A nanobody against a Pseudoalteromonas DUF4304 domain

The starting design is a 124-residue nanobody that sits on its target, a DUF4304 domain-containing protein from an unclassified Pseudoalteromonas, mainly through CDR3. All structures here are computed, and every statement about binding comes from a prediction for the modelled interface, not from a measurement. Residues are numbered sequentially along each chain, without an antibody numbering scheme.

Target sequence: MSSVISKKLQEVLKPHFKALGFKKKGASWGCAGDELAKWFNIQCSRNSDSIYFNVGIYFQATQEIAYPKELDCHLRFRVEQLLSSDDEIKEFYDLSNFESGLNVEAKVEKIANIIANKLIPFFNHHNSVADILNSELVKPYMYWNNGEDIATKLCD

Starting design: QVQLVESGGGLVQAGDSLTLSCAASGRTRSVRTTGWFRQHPGKEREFVASITRYTGNTYYADSVKGRFTISRDDVKNMVYLQMNSLKPEDTAVYYCAAALFELEGDEIEEYVYWGQGTQVTVSS

This is the structural model for those sequences.
């Protein structure tokens, strides 16, 4: 069930990522820019009908790459961490859970709109290490995989 | 940065109960999943139980289902592991761990903060 929904989300999102120059590999998209490489992935849960939306930012100054790998990304977060409030985050968890089988098409549409209105502009407007460090959208509780010290040094 | 400190370990007899506590400090708002892992002598760490912050879901290893219960107190920034019907096979160092994503339990690579561990010894 989740794999069908993932494919539907991939089809809806494909033009948005293509417009930003991302390359699709399976359920992932990657883009290698001058300072940042960017990554997005749709992950189906192993144990439930939940779907997760993983984001990664890689700093090219460490070692230039053509396509980032999730575990190598220096900043990792999930799409709902771009939302403003705990209530919005909780609502996103409800949208991304398909266990009931109810409202599937409406949930897919709402998720795609959130990604298009939050993640796509985030990728479009963050192209340098300085953009990341100065961003109000990059929350202190996002996962810095050895990246915060590196980013700070690069912007000195 | 999140610091985790386990407490409540000790020596007990088979059949006894014990409660482990995990106190979190620092950027505790960032924690989305708190889990318990254990390490038997000479073995790798294994998943025991976890609890998520927003959805409140709990997950258990098959070996502890029905005997162990994980819970949390968000006001105190505490996570508890109630261990009932303890067996000698439960003897291990127990670690509290925190992840920055809501996880489905055993994704050990996603747990980025770890406590120092507390010893639980169950004698026959």
């Amino acid at each position: 069930m989740s794999s069908v929904i993932s494919k539907k989300l991939q089809e809806v999102l494909k033009p948005h990522f293509k417009a930003l120059g991302f390359k699709k590999k399976g359920a992932s998209w990657g883009c290698a820019g001058d300072e940042l490489a960017k990554w997005f992935n749709i992950q189906c849960s192993r144990n439930s009908d939940s779907i997760y939306f993983n984001v990664g930012i890689y700093f090219q100054a460490t070692q230039e790459i053509a396509y980032p790998k999730e575990l190598d990304c220096h900043l990792r977060f999930r799409v709902e961490q771009l939302l403003s409030s705990d209530d919005e985050i909780k609502e996103f968890y409800d949208l991304s859970n398909f266990e009931s089988g109810l409202n599937v098409e409406a949930k897919v549409e709402k998720i795609a709109n959130i990604i298009a209105n939050k993640l796509i502009p985030f990728f479009n407007h963050h192209n340098s290490v300085a953009d990341i460090l100065n961003s109000e959208l990059v929350k202190p509780y996002m996962y810095w995989n050895n990246g915060e010290d590196i980013a700070t040094k690069l912007c000195d | 940065q999140v610091q985790l400190v386990e407490s409540g370990g000790g020596l007990v007899q088979a059949g006894d109960s014990l409660t482990l506590s995990c106190a979190a400090s620092g950027r505790t708002r960032s924690v989305r999943t708190t889990g318990w892992f254990r390490q038997h002598p000479g073995k790798e760490r294994e998943f025991v139980a976890s609890i998520t912050r927003y959805t409140g879901n709990t997950y258990y290893a098959d070996s502890v289902k029905g005997r162990f219960t994980i819970s949390r107190d968000d006001v105190k920034n505490m996570v508890y592991l109630q261990m009932n019907s303890l067996k000698p096979e439960d003897t291990a160092v127990y670690y509290c761990a925190a992840a920055l994503f809501e996880l489905e339990g055993d994704e050990i690579e996603e747990y980025v903060y770890w406590g120092q561990g507390t010893q639980v010894t169950v004698s026959s």

In CDR3, F101 lies against the target's strand residues R76, F77 and R78, and the backbone of E102 hydrogen-bonds to R78. The binder's E104 hydrogen-bonds to the target's S45, N47 and Y52, while D106, E107 and E110 pair with the target arginines R46 and R76. In CDR2, Y54 and T55 rest on a target helix that includes D86 to Y93. In CDR1, S30 touches the target's Y141.

Each step makes one or more replacements in the binder and is compared with the reference, the best design up to that point.

E102->I, in CDR3, is predicted to bind better. The glutamate lies against the target's Y93 with no salt-bridge partner. Isoleucine keeps that contact and the backbone hydrogen bond to the target's R78, and also packs on the target's Y52. A nonpolar side chain probably suits the space between these aromatic rings better than a charge that is costly to desolvate. This variant becomes the reference.

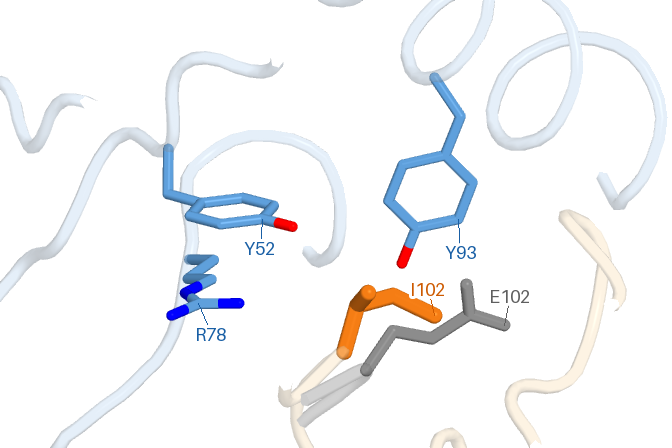
E102->I beside the target's Y52, R78 and Y93, with the old side chain in gray, the new one in orange and target residues in blue. In every panel, a dashed line is a polar contact in that particular model; some don't hold up in repeat predictions, and the text doesn't count them.

R27->I/I102->F/E104->D is expected to reduce affinity sharply, and the complex can no longer be modelled with confidence. In the reference, R27 of CDR1 touches the target's P140, I102 sits between the tyrosines, and E104 hydrogen-bonds to the target's S45, N47, S48 and Y52. A bulkier ring at 102 or a shorter acid at 104 could be disruptive, but the three replacements cannot be separated.

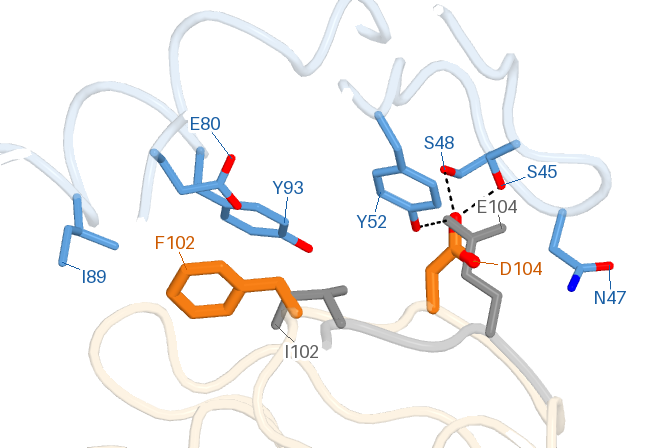
I102->F and E104->D with the target's S45, N47, S48, Y52, E80, I89 and Y93.

With T55->I in CDR2, the design is predicted to bind much worse. Threonine packs on the target's Y93, whereas the isoleucine variant has no reliable placement on the target. Losing the hydroxyl or adding bulk may be responsible, though there are no new contacts to judge by.

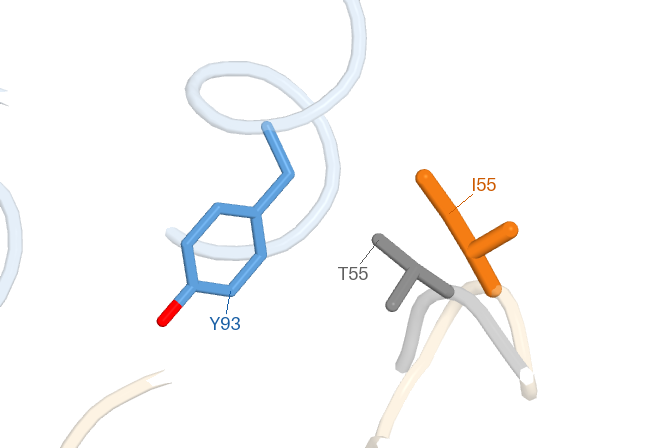
T55->I near the target's Y93, with the variant laid onto the earlier design's pose.

S30->N, in CDR1, is predicted to be strongly beneficial. Serine only rests against the target's Y141, while the longer asparagine hydrogen-bonds to it. The binder's L100 also gains packing on Y141 and a backbone hydrogen bond to the target's Q81, although E104 loses a backbone hydrogen bond to the target's N47. The amide seems to help settle both CDR1 and CDR3 around Y141. N30 is carried forward.

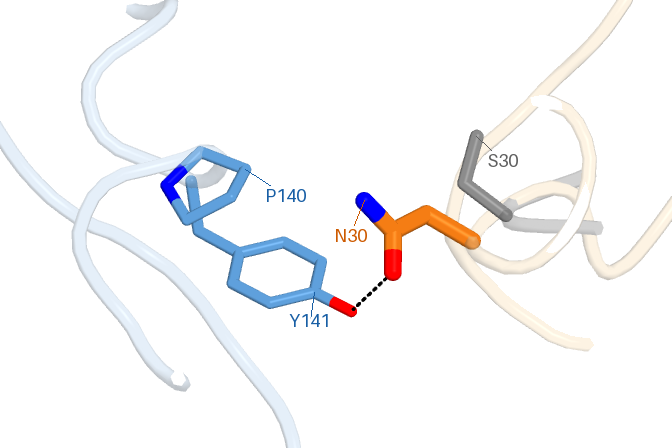
S30->N next to the target's P140 and Y141.

The CDR3 replacement I108->E is predicted to be neutral. Neither side chain makes a lasting contact with the target, which probably explains why so large a change in chemistry matters so little. The reference keeps I108.

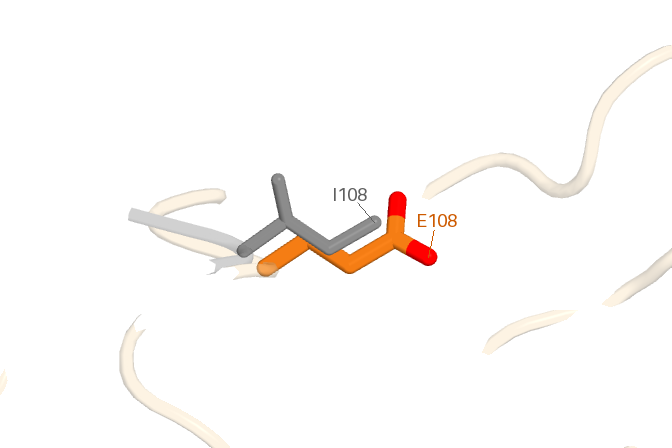
I108->E, with no target residue close enough to be drawn.

T55->F is expected to reduce affinity. The ring retains threonine's packing on the target's Y93 and reaches the target's K90 as well, but the binder's N30 loses its hydrogen bond to the target's Y141. The extra contact on the helix may come at the price of a shifted fit elsewhere, and T55 stays.

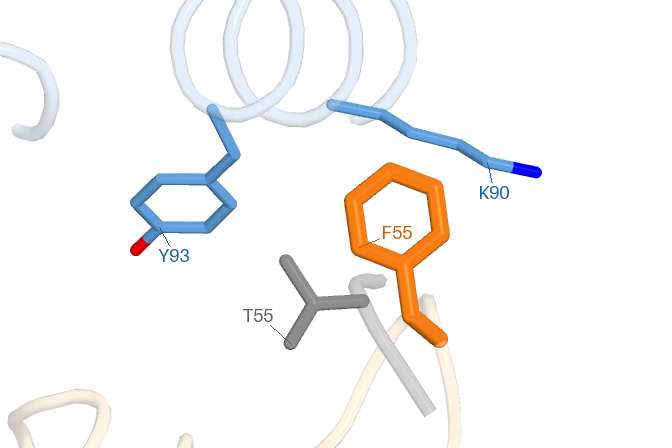
T55->F against the target's K90 and Y93.

For E104->L, the prediction is far worse binding. Glutamate hydrogen-bonds to the target's S45, S48 and Y52 and packs on N47 and Y52; with leucine, the model finds no dependable binding position. A hydrocarbon side chain cannot accept hydrogen bonds from those hydroxyls, so the likely cause is the loss of a polar anchor.

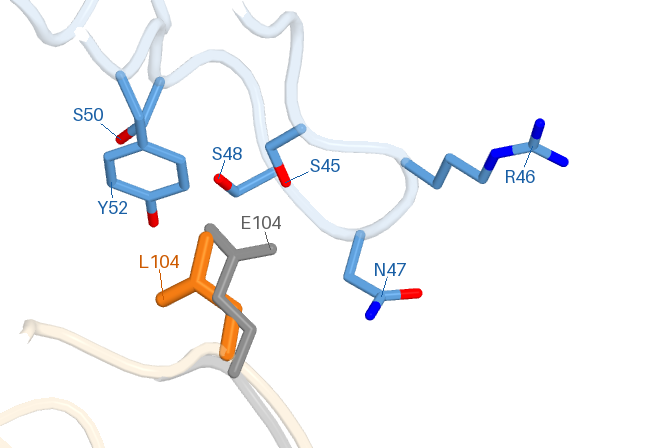
E104->L among the target's S45, R46, N47, S48, S50 and Y52, with the variant laid onto the earlier design's pose.

V31->I/L100->F/E109->G is expected to enhance affinity. Position 31 in CDR1 has no persistent target contact as either residue. In CDR3, F100 keeps leucine's backbone hydrogen bond to the target's Q81 and its packing on Y141, and G109 just grazes the target's W144, where glutamate made no stable contact. Aromatic packing on Y141 or a more flexible loop could help, but the contacts change too little to explain the gain or credit any one replacement. All three enter the reference.

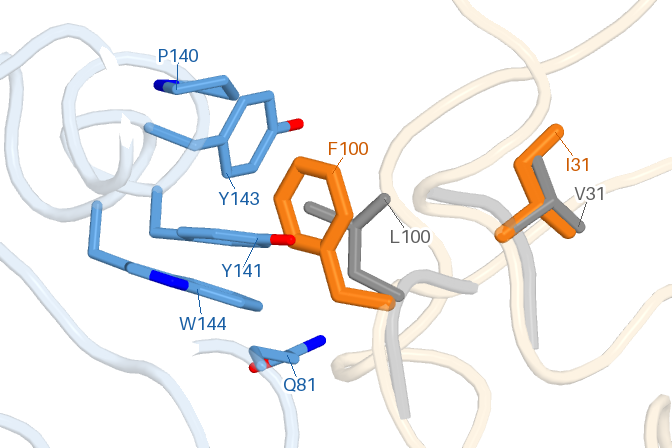
L100->F and V31->I with the target's Q81, P140, Y141, Y143 and W144.

The combination N30->Y/F100->H/E104->D is predicted to be deleterious. Y30 packs on the target's Y141 without asparagine's hydrogen bond, while H100 hardly reaches Y141 and loses the backbone bond to the target's Q81. D104 still hydrogen-bonds to the target's S45 and Y52, but exchanges S48 for backbone-mediated bonds with R46 and N47. The binder's R53 and Y54 both lose hold of the target's D86. New contacts, including a salt bridge from the binder's D106 to the target's R46, apparently do not make up for these losses, which cannot be assigned to a single replacement.

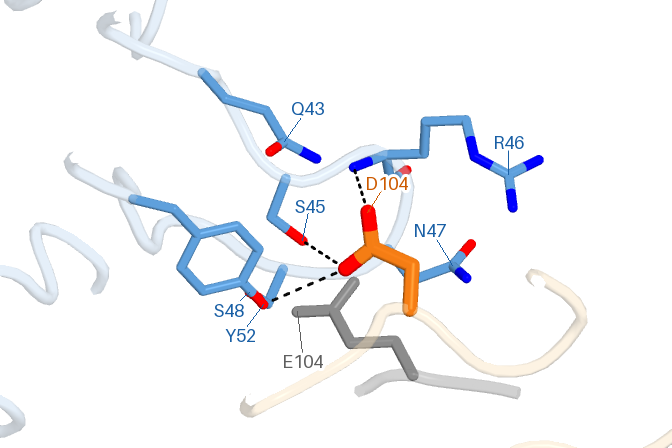
E104->D with the target's Q43, S45, R46, N47, S48 and Y52.

R53->P, in CDR2, is predicted to bind much worse. In the reference, the arginine forms a salt bridge with the target's D86. Proline has no sustained target contact, and the neighboring Y54 stops packing on D86, although the binder's E107 gains a salt bridge to the target's R46. Both the missing charge and proline's constraint on the loop backbone may contribute.

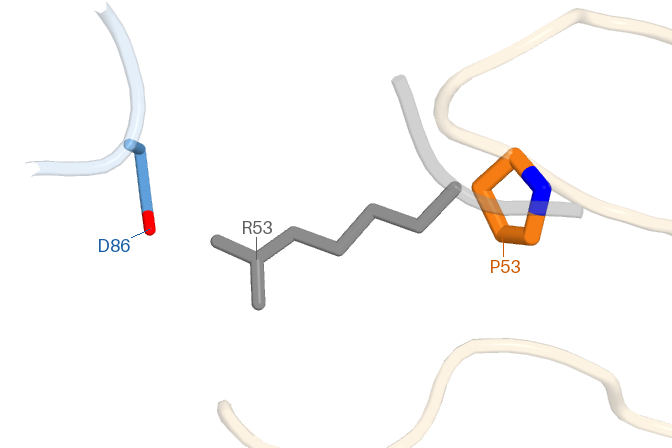
R53->P near the target's D86.

A large drop in affinity is expected from I102->W. Isoleucine's packing on the target's Y52 and Y93 and its backbone bond to R78 give way to a complex too uncertain to interpret. The indole is plausibly too big for this space, which would also fit the earlier variant containing F102.

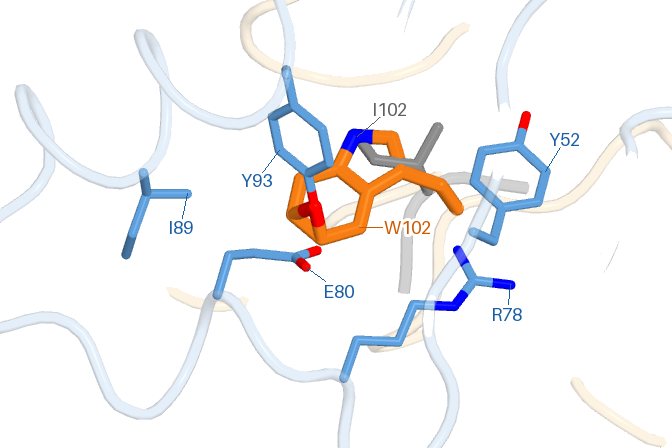
I102->W with the target's Y52, R78, E80, I89 and Y93.

I102->E, which restores the starting residue, is predicted to be strongly deleterious. Glutamate keeps the backbone bond to the target's R78 and the contact with Y93, but no longer packs on Y52. The binder also loses the hydrogen bond from its R32 to the target's Y93 and the salt bridge from its R53 to the target's D86. Isoleucine is thus favored over glutamate in both backgrounds, and it may help the neighboring loops seat on the helix.

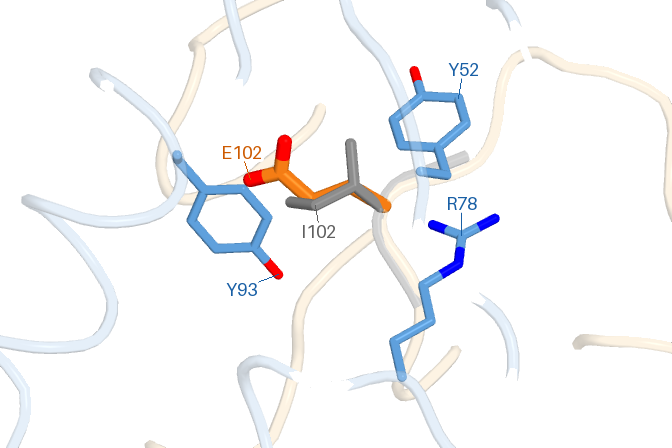
I102->E beside the target's Y52, R78 and Y93.

The variant F100->H/I102->V/E104->T is predicted to bind worse. H100 preserves the contacts with the target's Q81 and Y141 and adds Y143, and V102 has the same partners as isoleucine. T104 hydrogen-bonds to the target's N47 in place of glutamate's S45, S48 and Y52, and the binder's T55 leaves the target's Y93. The shorter reach at 104 is a reasonable suspect, but this step does not isolate it.

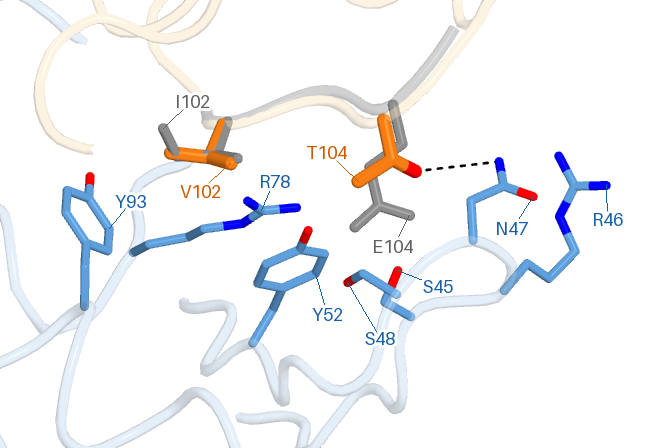
E104->T and I102->V with the target's S45, R46, N47, S48, Y52, R78 and Y93.

T55->V is expected to reduce affinity greatly. Valine is nearly the same shape as threonine, yet it fails to maintain the contact with the target's Y93. Since isoleucine and phenylalanine also fare worse, the hydroxyl that all three lack may matter, perhaps for the shape or solvation of CDR2. Threonine shows no hydrogen bond to the target, so the contacts leave this unresolved.

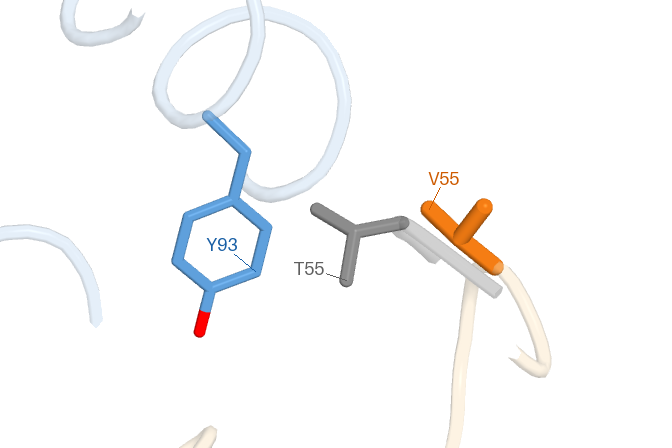
T55->V near the target's Y93.

With Y54->N, also in CDR2, binding is predicted to be far worse. Tyrosine hydrogen-bonds to the target's D86 and lies across D86, I89, K90 and Y93, whereas the asparagine variant cannot be placed with confidence. A small amide presumably cannot cover this face of the helix.

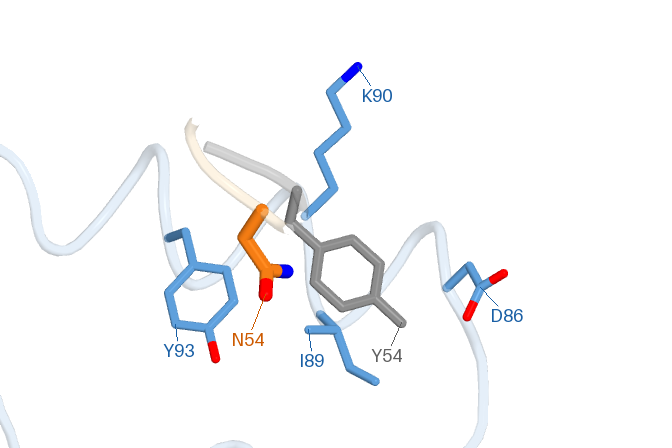
Y54->N with the target's D86, I89, K90 and Y93, the variant laid onto the earlier design's pose.

The best design overall carries S30->N/V31->I/L100->F/E102->I/E109->G. It is predicted to bind far better than the start, and its interface is modelled with confidence.

Final design: QVQLVESGGGLVQAGDSLTLSCAASGRTRNIRTTGWFRQHPGKEREFVASITRYTGNTYYADSVKGRFTISRDDVKNMVYLQMNSLKPEDTAVYYCAAAFFILEGDEIGEYVYWGQGTQVTVSS

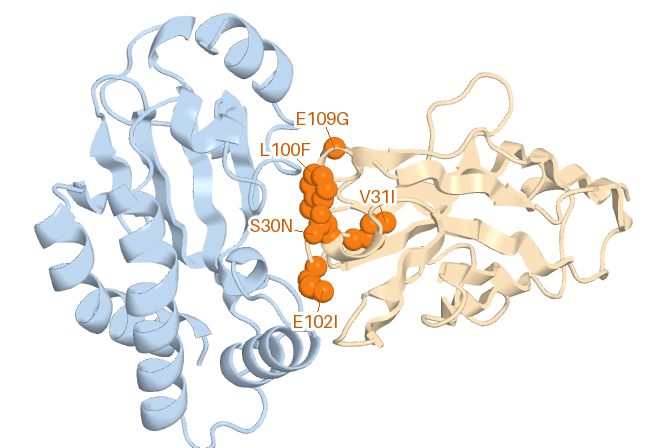
The whole final complex, with the target in pale blue, the binder in pale orange and the side chains that differ from the start as orange spheres.

For this target, the predictions favor a medium-sized aliphatic residue at binder position 102, between the target's Y52 and Y93, and a glutamate at 104 that reaches the hydroxyls of the target's S45, S48 and Y52. Along the target's helix from D86 to Y93, they favor a CDR2 with arginine at 53, tyrosine at 54 and threonine at 55. At the target's Y141, they favor a hydrogen-bonding asparagine at binder position 30 and hydrophobic packing from 100, where phenylalanine is supported only as part of a combination. The binder's F101 and E110 at the target's R76 strand, R32 at Y93, and V112 at Y143 and W144 complete the interface but are never varied, while position 108 tolerates a change to glutamate. The predictions argue against an acid or a large ring at 102, a nonpolar residue at 104, proline at 53, a small amide at 54, and hydrophobic substitutes for threonine at 55.